# Designing a minibinder against a Spo0A homolog

A protein surface that mixes greasy and charged groups poses a double problem: a binder must cover the hydrocarbon while leaving each charge with water or a suitable partner. The site considered here, on the Stage 0 sporulation protein A homolog from Lachnospiraceae, is such a surface.

Target sequence: MSDIIIAFPNPGDSKVLRSILIKNGYSIVGVVASGAKAINLCDDIDYGIVICAYQLGDMQYMELSENINESCELLLICSPNKLNEPLSENINFLPMPFKVTELVKKVGEISDKLYYERKRKKKQTERGSKNFLTIQRAKELLIKYKKMTEPQAHKYLQSSSMKNGDTIISTAKKICLLYGGKE

Starting binder, 66 residues: SEEEEEEEDRLFMLIEQAMEFIADLLMGEESPNLSPEMRRMLRRLFAEFDKAEDEYEARRRARRRQ

The predicted pose of the binder on its target:
Amino acid sequence: MSDIIIAFPNPGDSKVLRSILIKNGYSIVGVVASGAKAINLCDDIDYGIVICAYQLGDMQYMELSENINESCELLLICSPNKLNEPLSENINFLPMPFKVTELVKKVGEISDKLYYERKRKKKQTERGSKNFLTIQRAKELLIKYKKMTEPQAHKYLQSSSMKNGDTIISTAKKICLLYGGKE
Amino acid sequence: SEEEEEEEDRLFMLIEQAMEFIADLLMGEESPNLSPEMRRMLRRLFAEFDKAEDEYEARRRARRRQ
Repeated sequence: MSDIIIAFPNPGDSKVLRSILIKNGYSIVGVVASGAKAINLCDDIDYGIVICAYQLGDMQYMELSENINESCELLLICSPNKLNEPLSENINFLPMPFKVTELVKKVGEISDKLYYERKRKKKQTERGSKNFLTIQRAKELLIKYKKMTEPQAHKYLQSSSMKNGDTIISTAKKICLLYGGKE
Repeated sequence: SEEEEEEEDRLFMLIEQAMEFIADLLMGEESPNLSPEMRRMLRRLFAEFDKAEDEYEARRRARRRQ
């Protein structure tokens, strides 16, 4: 479920948008009328959606898009006739007029995109943790079968990797194969 | 009573449908045809329904805790 910031100058519009999105299971982190406040809120969250109007009290959507946290997506809501230039590819757009169902669908699409990106990043972090555990196992095997202390096992991994032109993880995997097969 | 709870649940289902209809008027193709006075009235009505629904949800949540 994605966190949402609503950045609209008109509080009546903001209240309607907020109510629709809450009813559809989204968390509203903030409702603001200024781009500066939206940027500040965005810095405190990961993988959020900033839903904004064309013009805020202090800036237009373009400046907002350039200053929000990279992990956040921007959704611009305005009449197409306000756009004098094509939107850059990194700006999501819901043209006015729209139906409530169209708003919910569009936010859902962006939320799915963010969920996928978060899941991909988590997988990369888990891979790093798996590598750490493999290195620890190699050290344990060196301690057990080569009678090393932990600092000696660590230094052995580093030295062997440099000598053979291998990564530390590759060297650790080789040690696990040599001693971890229990034969 | 159970009958009163069912009637209340049905009422707030209708209010939720009405809120969606009002939102479609305010944001949809009919929006340019709304006078400023009508727009203010619709926003006020939406806000009152939203408040009533929040109070309904609070009562329902309190019943489930007990």

On the target, a helical stretch presents hydrophobic Val16, Leu17 and Ile20 among polar Asp13, Ser19 and Lys23. Beside it, a loop carrying Pro97, Phe98 and Lys99 leads into Val100. The binder meets this site with two helices and their connecting loop. All structures and binding outcomes described here come from computational prediction, not from experiments.

## 1. Aspartate 50 to asparagine

Asp50, on the binder's second helix, hydrogen-bonds to target Ser19 and forms a salt bridge with target Lys23. Changing it to asparagine leaves predicted binding about the same, and the starting design remains the current lead.

Asparagine keeps the shape and drops the charge. However, the mutant cannot be placed reliably on the target, so the tie says little about that charge's value.

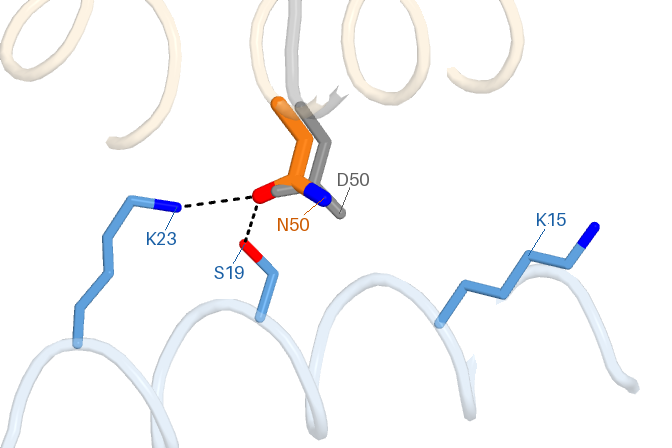
Aspartate 50 (old side chain, gray) to asparagine (new, orange), with target Lys15, Ser19 and Lys23 in blue. Here and below, any dashes link polar atoms that lie close in one sampled model; the discussion ignores those that don't recur across predictions.

## 2. Methionine 27 to phenylalanine

Met27, on the binder's first helix, rests against target Asp13, Val16 and Phe98, and its backbone hydrogen-bonds to that of Phe98. With phenylalanine here, the mutant is a far better predicted binder and becomes the current lead.

Phe27 keeps all those contacts and also reaches target Leu17. The broad, rigid ring probably fills the space between the target's helix and loop more completely than flexible methionine does.

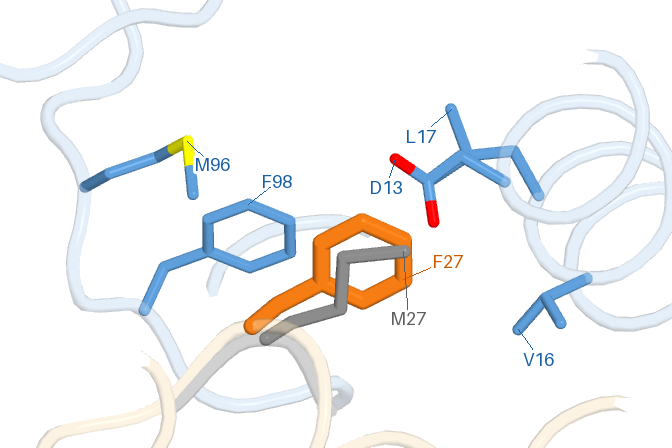
Methionine 27 to phenylalanine, with target Asp13, Val16, Leu17, Met96 and Phe98.

## 3. Phenylalanine 46 to methionine

The binder's Phe46 extends from the second helix onto target Val16 and Ser19. The methionine mutant is predicted to bind more weakly and is set aside.

Met46 touches the same residues. Elsewhere, binder Ala23 and Leu26 settle against target Ile20 and Val16 respectively, while binder Asp50 loses its salt bridge. Removing the ring may shift how the helices sit, and the added contacts evidently do not compensate.

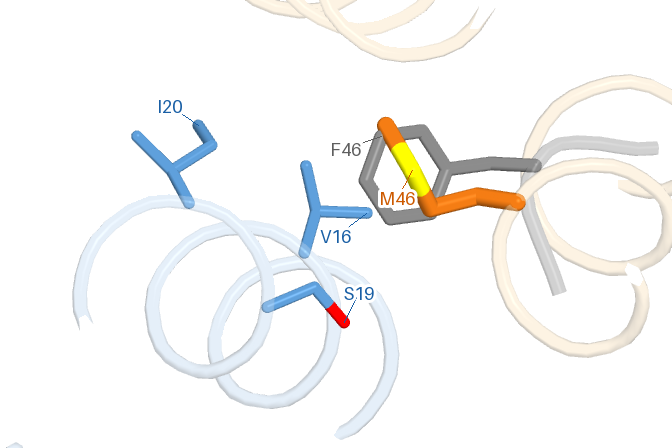
Phenylalanine 46 to methionine, with target Val16, Ser19 and Ile20.

## 4. Aspartate 24 to methionine, glutamate 53 to leucine

Binder Asp24, on the first helix, lies against target Lys99 and hydrogen-bonds to the backbone of Val100. Binder Glu53, on the second, forms a salt bridge with target Lys23. Making both hydrophobic is predicted to diminish binding greatly, so neither mutation is kept.

Met24 finds no lasting partner, and Leu53 only grazes Lys23. Other contacts rearrange, and binder Asp50 loses its hydrogen bond. Neither new side chain can replace its predecessor's polar interaction, which plausibly explains the drop, although their shares cannot be separated.

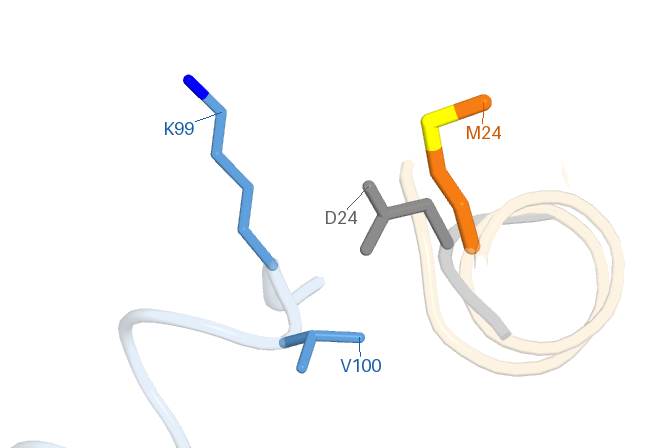
Aspartate 24 to methionine, with target Lys99 and Val100.

## 5. Arginine 43 to tyrosine, phenylalanine 46 to threonine

On the binder's second helix, Arg43 covers target Gly12 and pairs with the charge of Asp13, while Phe46 covers target Val16 and Ser19. Together these mutations are predicted to be harmless, but bring no gain, and the current lead stands.

Tyr43 lies against Gly12 and Asp13 and hydrogen-bonds to the latter, while Thr46 retains only Val16. Binder Glu16 and Ala23 gain contacts with target Lys23 and Ile20 respectively. Both mutations could be neutral, or one could offset the other.

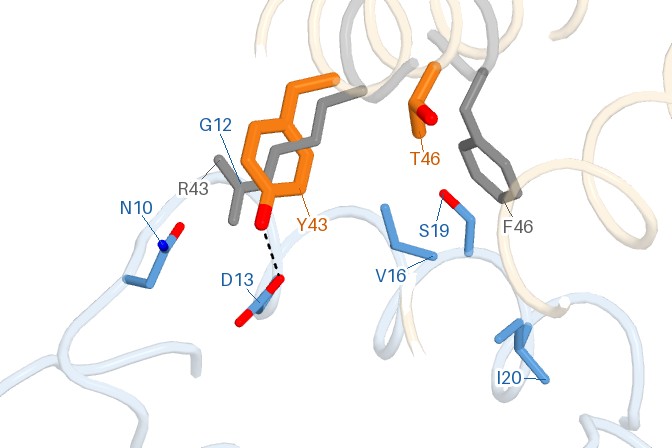
Arginine 43 to tyrosine and phenylalanine 46 to threonine, with target Gly12, Asp13, Val16 and Ser19.

## 6. Leucine 26 to phenylalanine, glutamate 53 to lysine

Leu26, on the binder's first helix, just brushes target Val16, and binder Glu53 pairs with target Lys23. This mutant is a far poorer predicted binder and is discarded.

No dependable bound arrangement emerges. Lys53 might repel Lys23, or the ring at 26 might crowd the interface, but there are no reliable contacts to support either idea.

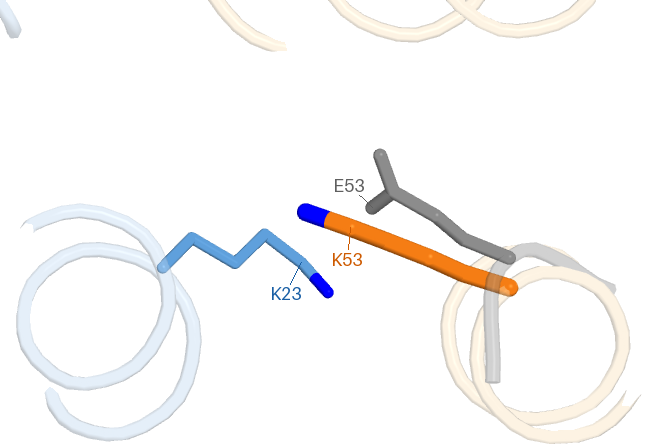
Glutamate 53 to lysine, overlaid on the earlier design's pose beside target Lys23.

## 7. Glutamate 29 to proline, glutamate 53 to serine

Glu29, in the binder's loop, leans on target Pro97, while binder Glu53 makes its salt bridge to target Lys23. The double mutation is predicted to boost binding, and both changes enter the current lead.

Pro29 still meets Pro97, and Ser53 hydrogen-bonds to Lys23. Proline may stiffen the loop, and serine may offer the lysine a partner with less flexibility to lose on binding. This mutant alone cannot distinguish the two.

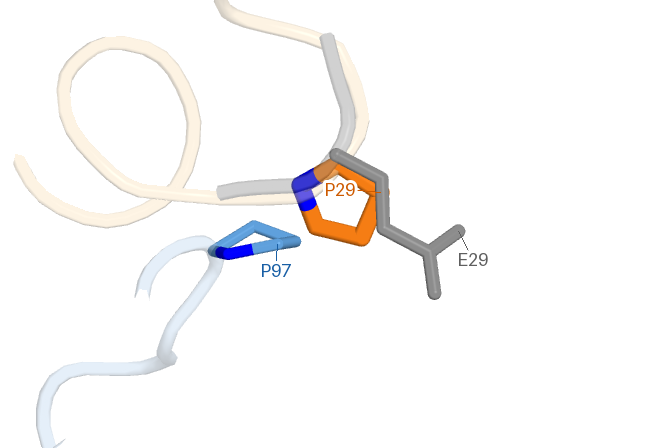
Glutamate 29 to proline, with target Pro97.

## 8. Proline 29 to glutamate

Binder Pro29, which touches target Pro97, reverts to glutamate while Ser53 stays. Predicted binding is essentially unchanged, and the current lead keeps its proline.

Glu29 contacts Pro97 as before. Because this reversion isolates position 29, it suggests that serine 53 supplies most of the preceding gain.

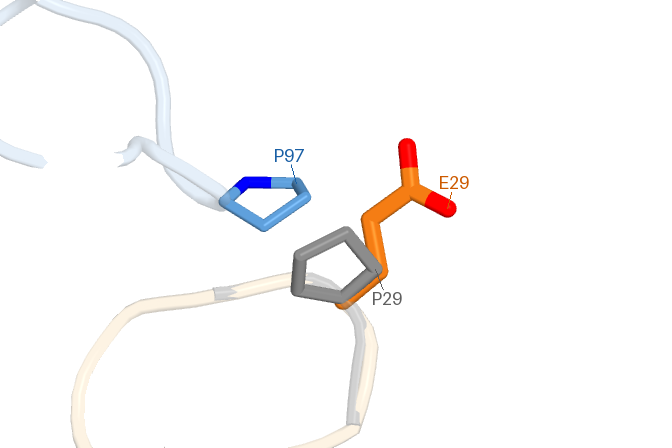
Proline 29 to glutamate, with target Pro97.

## 9. Phenylalanine 46 to leucine

Binder Phe46, spanning target Val16 and Ser19, gives way to a smaller, branched hydrophobic residue. The mutant is predicted to bind much more weakly, so phenylalanine stays.

Leu46 holds Val16 but loses Ser19, and binder Asp24 gains a contact with target Val100. The flat ring probably fits this helix face better than leucine or methionine. Losing Ser19 is unlikely to be the whole explanation, since threonine also loses it and is tolerated alongside Tyr43.

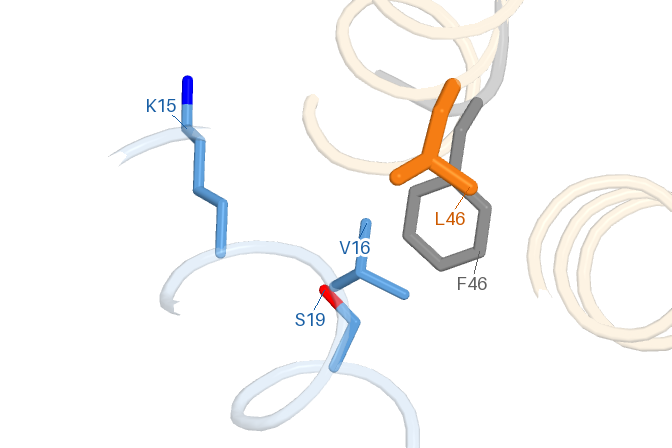
Phenylalanine 46 to leucine, with target Lys15, Val16 and Ser19.

## 10. Aspartate 24 to glutamine, phenylalanine 46 to tryptophan, serine 53 to glycine

Three binder positions change: Asp24 at target Lys99 and Val100, Phe46 at target Val16 and Ser19, and Ser53 at target Lys23. The combination is predicted to be very harmful and is dropped.

The modelled complex is too uncertain to read. Glutamine may be too long for the backbone hydrogen bond, tryptophan may be too bulky, and glycine lacks serine's hydroxyl, but none can be singled out.

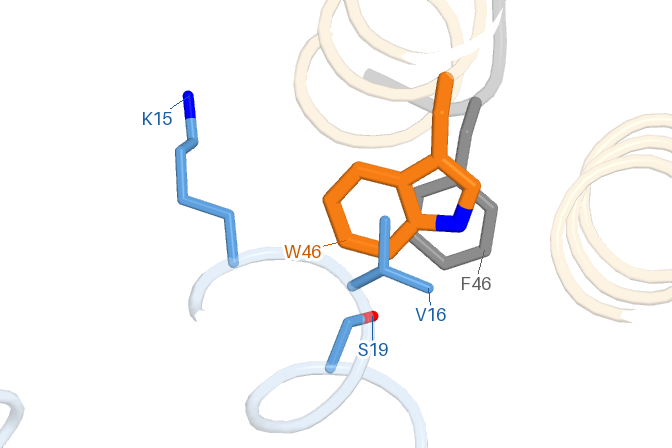
Phenylalanine 46 to tryptophan, with target Lys15, Val16 and Ser19.

## 11. Proline 29 to tyrosine, aspartate 50 to glutamine, serine 53 to tyrosine

In the binder, Pro29 touches target Pro97, while Asp50 and Ser53 hydrogen-bond to target Ser19 and Lys23 respectively. With all three enlarged, the mutant is inferior by the score, and the current lead is unchanged.

Tyr29 and Gln50 preserve the old contacts, whereas Tyr53 lies against Lys23 without a hydrogen bond. Losing that bond and a nearby negative charge may leave the lysine less well matched, though no mutation is isolated.

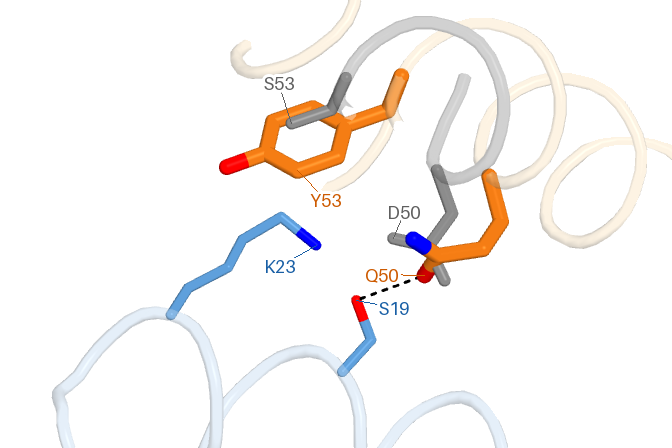
Aspartate 50 to glutamine and serine 53 to tyrosine, with target Ser19 and Lys23.

## 12. Glutamate 16 to arginine, glutamate 20 to valine, arginine 43 to tyrosine

On the binder's first helix, Glu16 has no consistent partner and Glu20 touches target Val100. Binder Arg43 meets target Gly12 and Asp13. This mutant is predicted to bind more tightly, and all three mutations pass into the current lead.

Val20 gives Val100 a hydrophobic neighbor. Tyr43 covers target Gly12, Asp13 and Val16 and hydrogen-bonds to Asp13. Salt bridges appear from binder Arg39 to target Asp13 and from binder Asp54 to target Lys23, while Ser53 loses its hydrogen bond.

Better hydrophobic coverage with both target charges still paired could explain the gain. Arg16, however, rests against Lys23 with their positive charges close, so not every mutation here need be helpful.

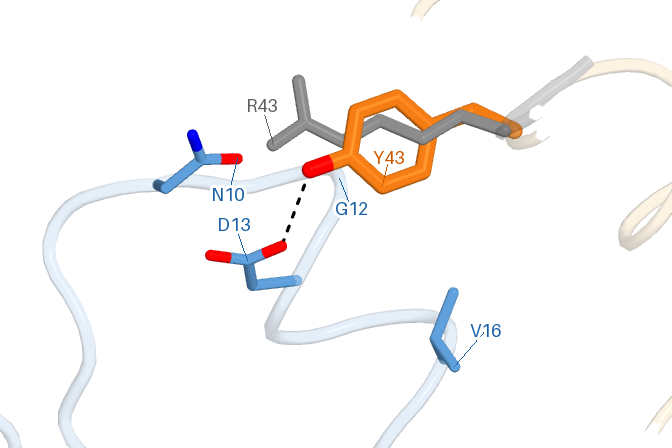
Arginine 43 to tyrosine, with target Asn10, Gly12, Asp13 and Val16.

## 13. Phenylalanine 21 to alanine, glutamate 30 to alanine, alanine 47 to glycine

These binder residues sit in the first helix, loop and second helix respectively, and none consistently touches the target. Trimming them makes little difference to predicted binding, and they are left as they were.

The smaller replacements also stay clear of the target, which probably explains the tie. Binder Arg39 loses its salt bridge to target Asp13, suggesting that this pairing is dispensable.

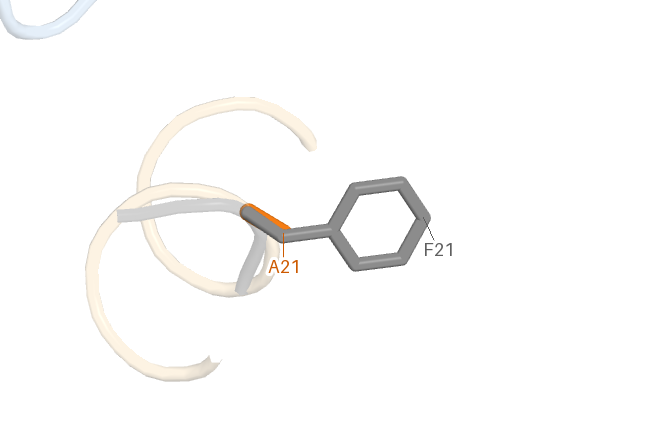
Phenylalanine 21 to alanine, with no target residue near enough to draw.

## 14. Alanine 47 to glycine

Binder Ala47, which has no lasting target contact, now changes alone. The mutation is predicted to be harmless, though it does not displace the current lead.

Gly47 likewise finds no partner. Glycine generally destabilizes helices, but no such cost is apparent in this prediction.

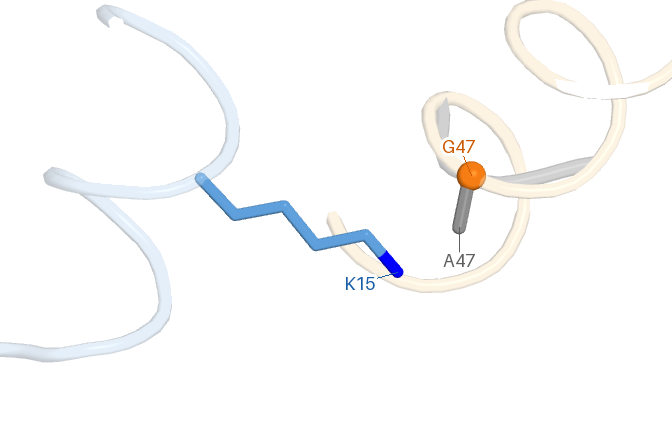
Alanine 47 to glycine, with target Lys15.

## 15. Leucine 45 to arginine, aspartate 54 to leucine

On the binder's second helix, Leu45 makes no regular target contact, while Asp54 forms a salt bridge with target Lys23. The mutant is far inferior by the score and is not kept.

Its position on the target is uncertain. Leu54 cannot form the salt bridge, and Arg45 might disturb the binder's own packing, so either could be responsible.

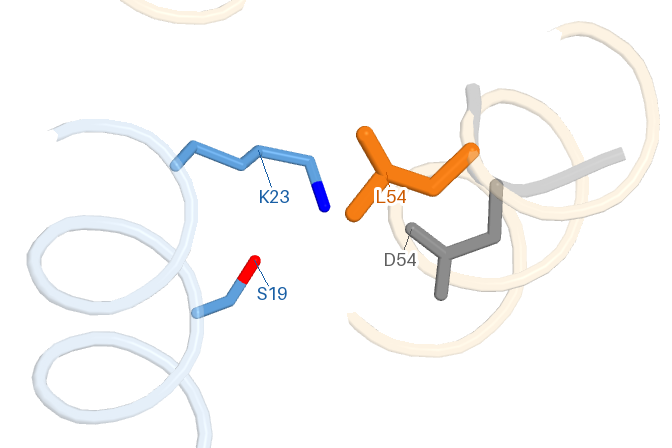
Aspartate 54 to leucine, overlaid on the earlier design's pose with target Ser19 and Lys23.

## The resulting design

The best design overall is mutant 12, a far better predicted binder than the start. It carries glutamate 16 to arginine, glutamate 20 to valine, methionine 27 to phenylalanine, glutamate 29 to proline, arginine 43 to tyrosine and glutamate 53 to serine, and its interface is modelled with confidence.

Final sequence: SEEEEEEEDRLFMLIRQAMVFIADLLFGPESPNLSPEMRRMLYRLFAEFDKASDEYEARRRARRRQ

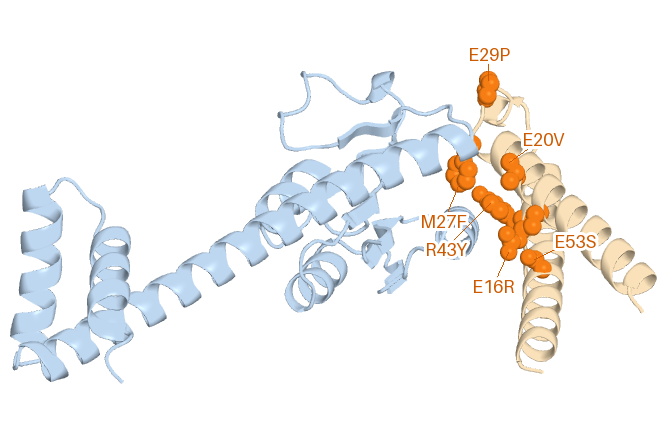
The final complex, with the target pale blue, the binder pale orange and side chains that differ from the start as orange spheres.

## What this target wants from a binder

The predictions favor an aromatic center around target Val16. Phenylalanine at binder position 27, reaching target Leu17 and Phe98, gives the clearest single gain. At binder position 46 they prefer phenylalanine to methionine and especially leucine, with threonine tolerated in its one appearance beside Tyr43. Binder Tyr43 over target Gly12 and Asp13, and Val20 against target Val100, are favored as part of a group with Arg16.

Around that center, the predictions favor short polar side chains on the binder: Asp24 for the backbone of target Val100, Asp50 for target Ser19 and Lys23, and Ser53 and Asp54 near that lysine. Binder position 29 accepts proline or glutamate, and positions 21, 30 and 47 tolerate trimming.

They disfavor replacing Asp24, placing bulky or positive residues at 53, and making 54 hydrophobic, although each of those warnings comes from mutants with several changes.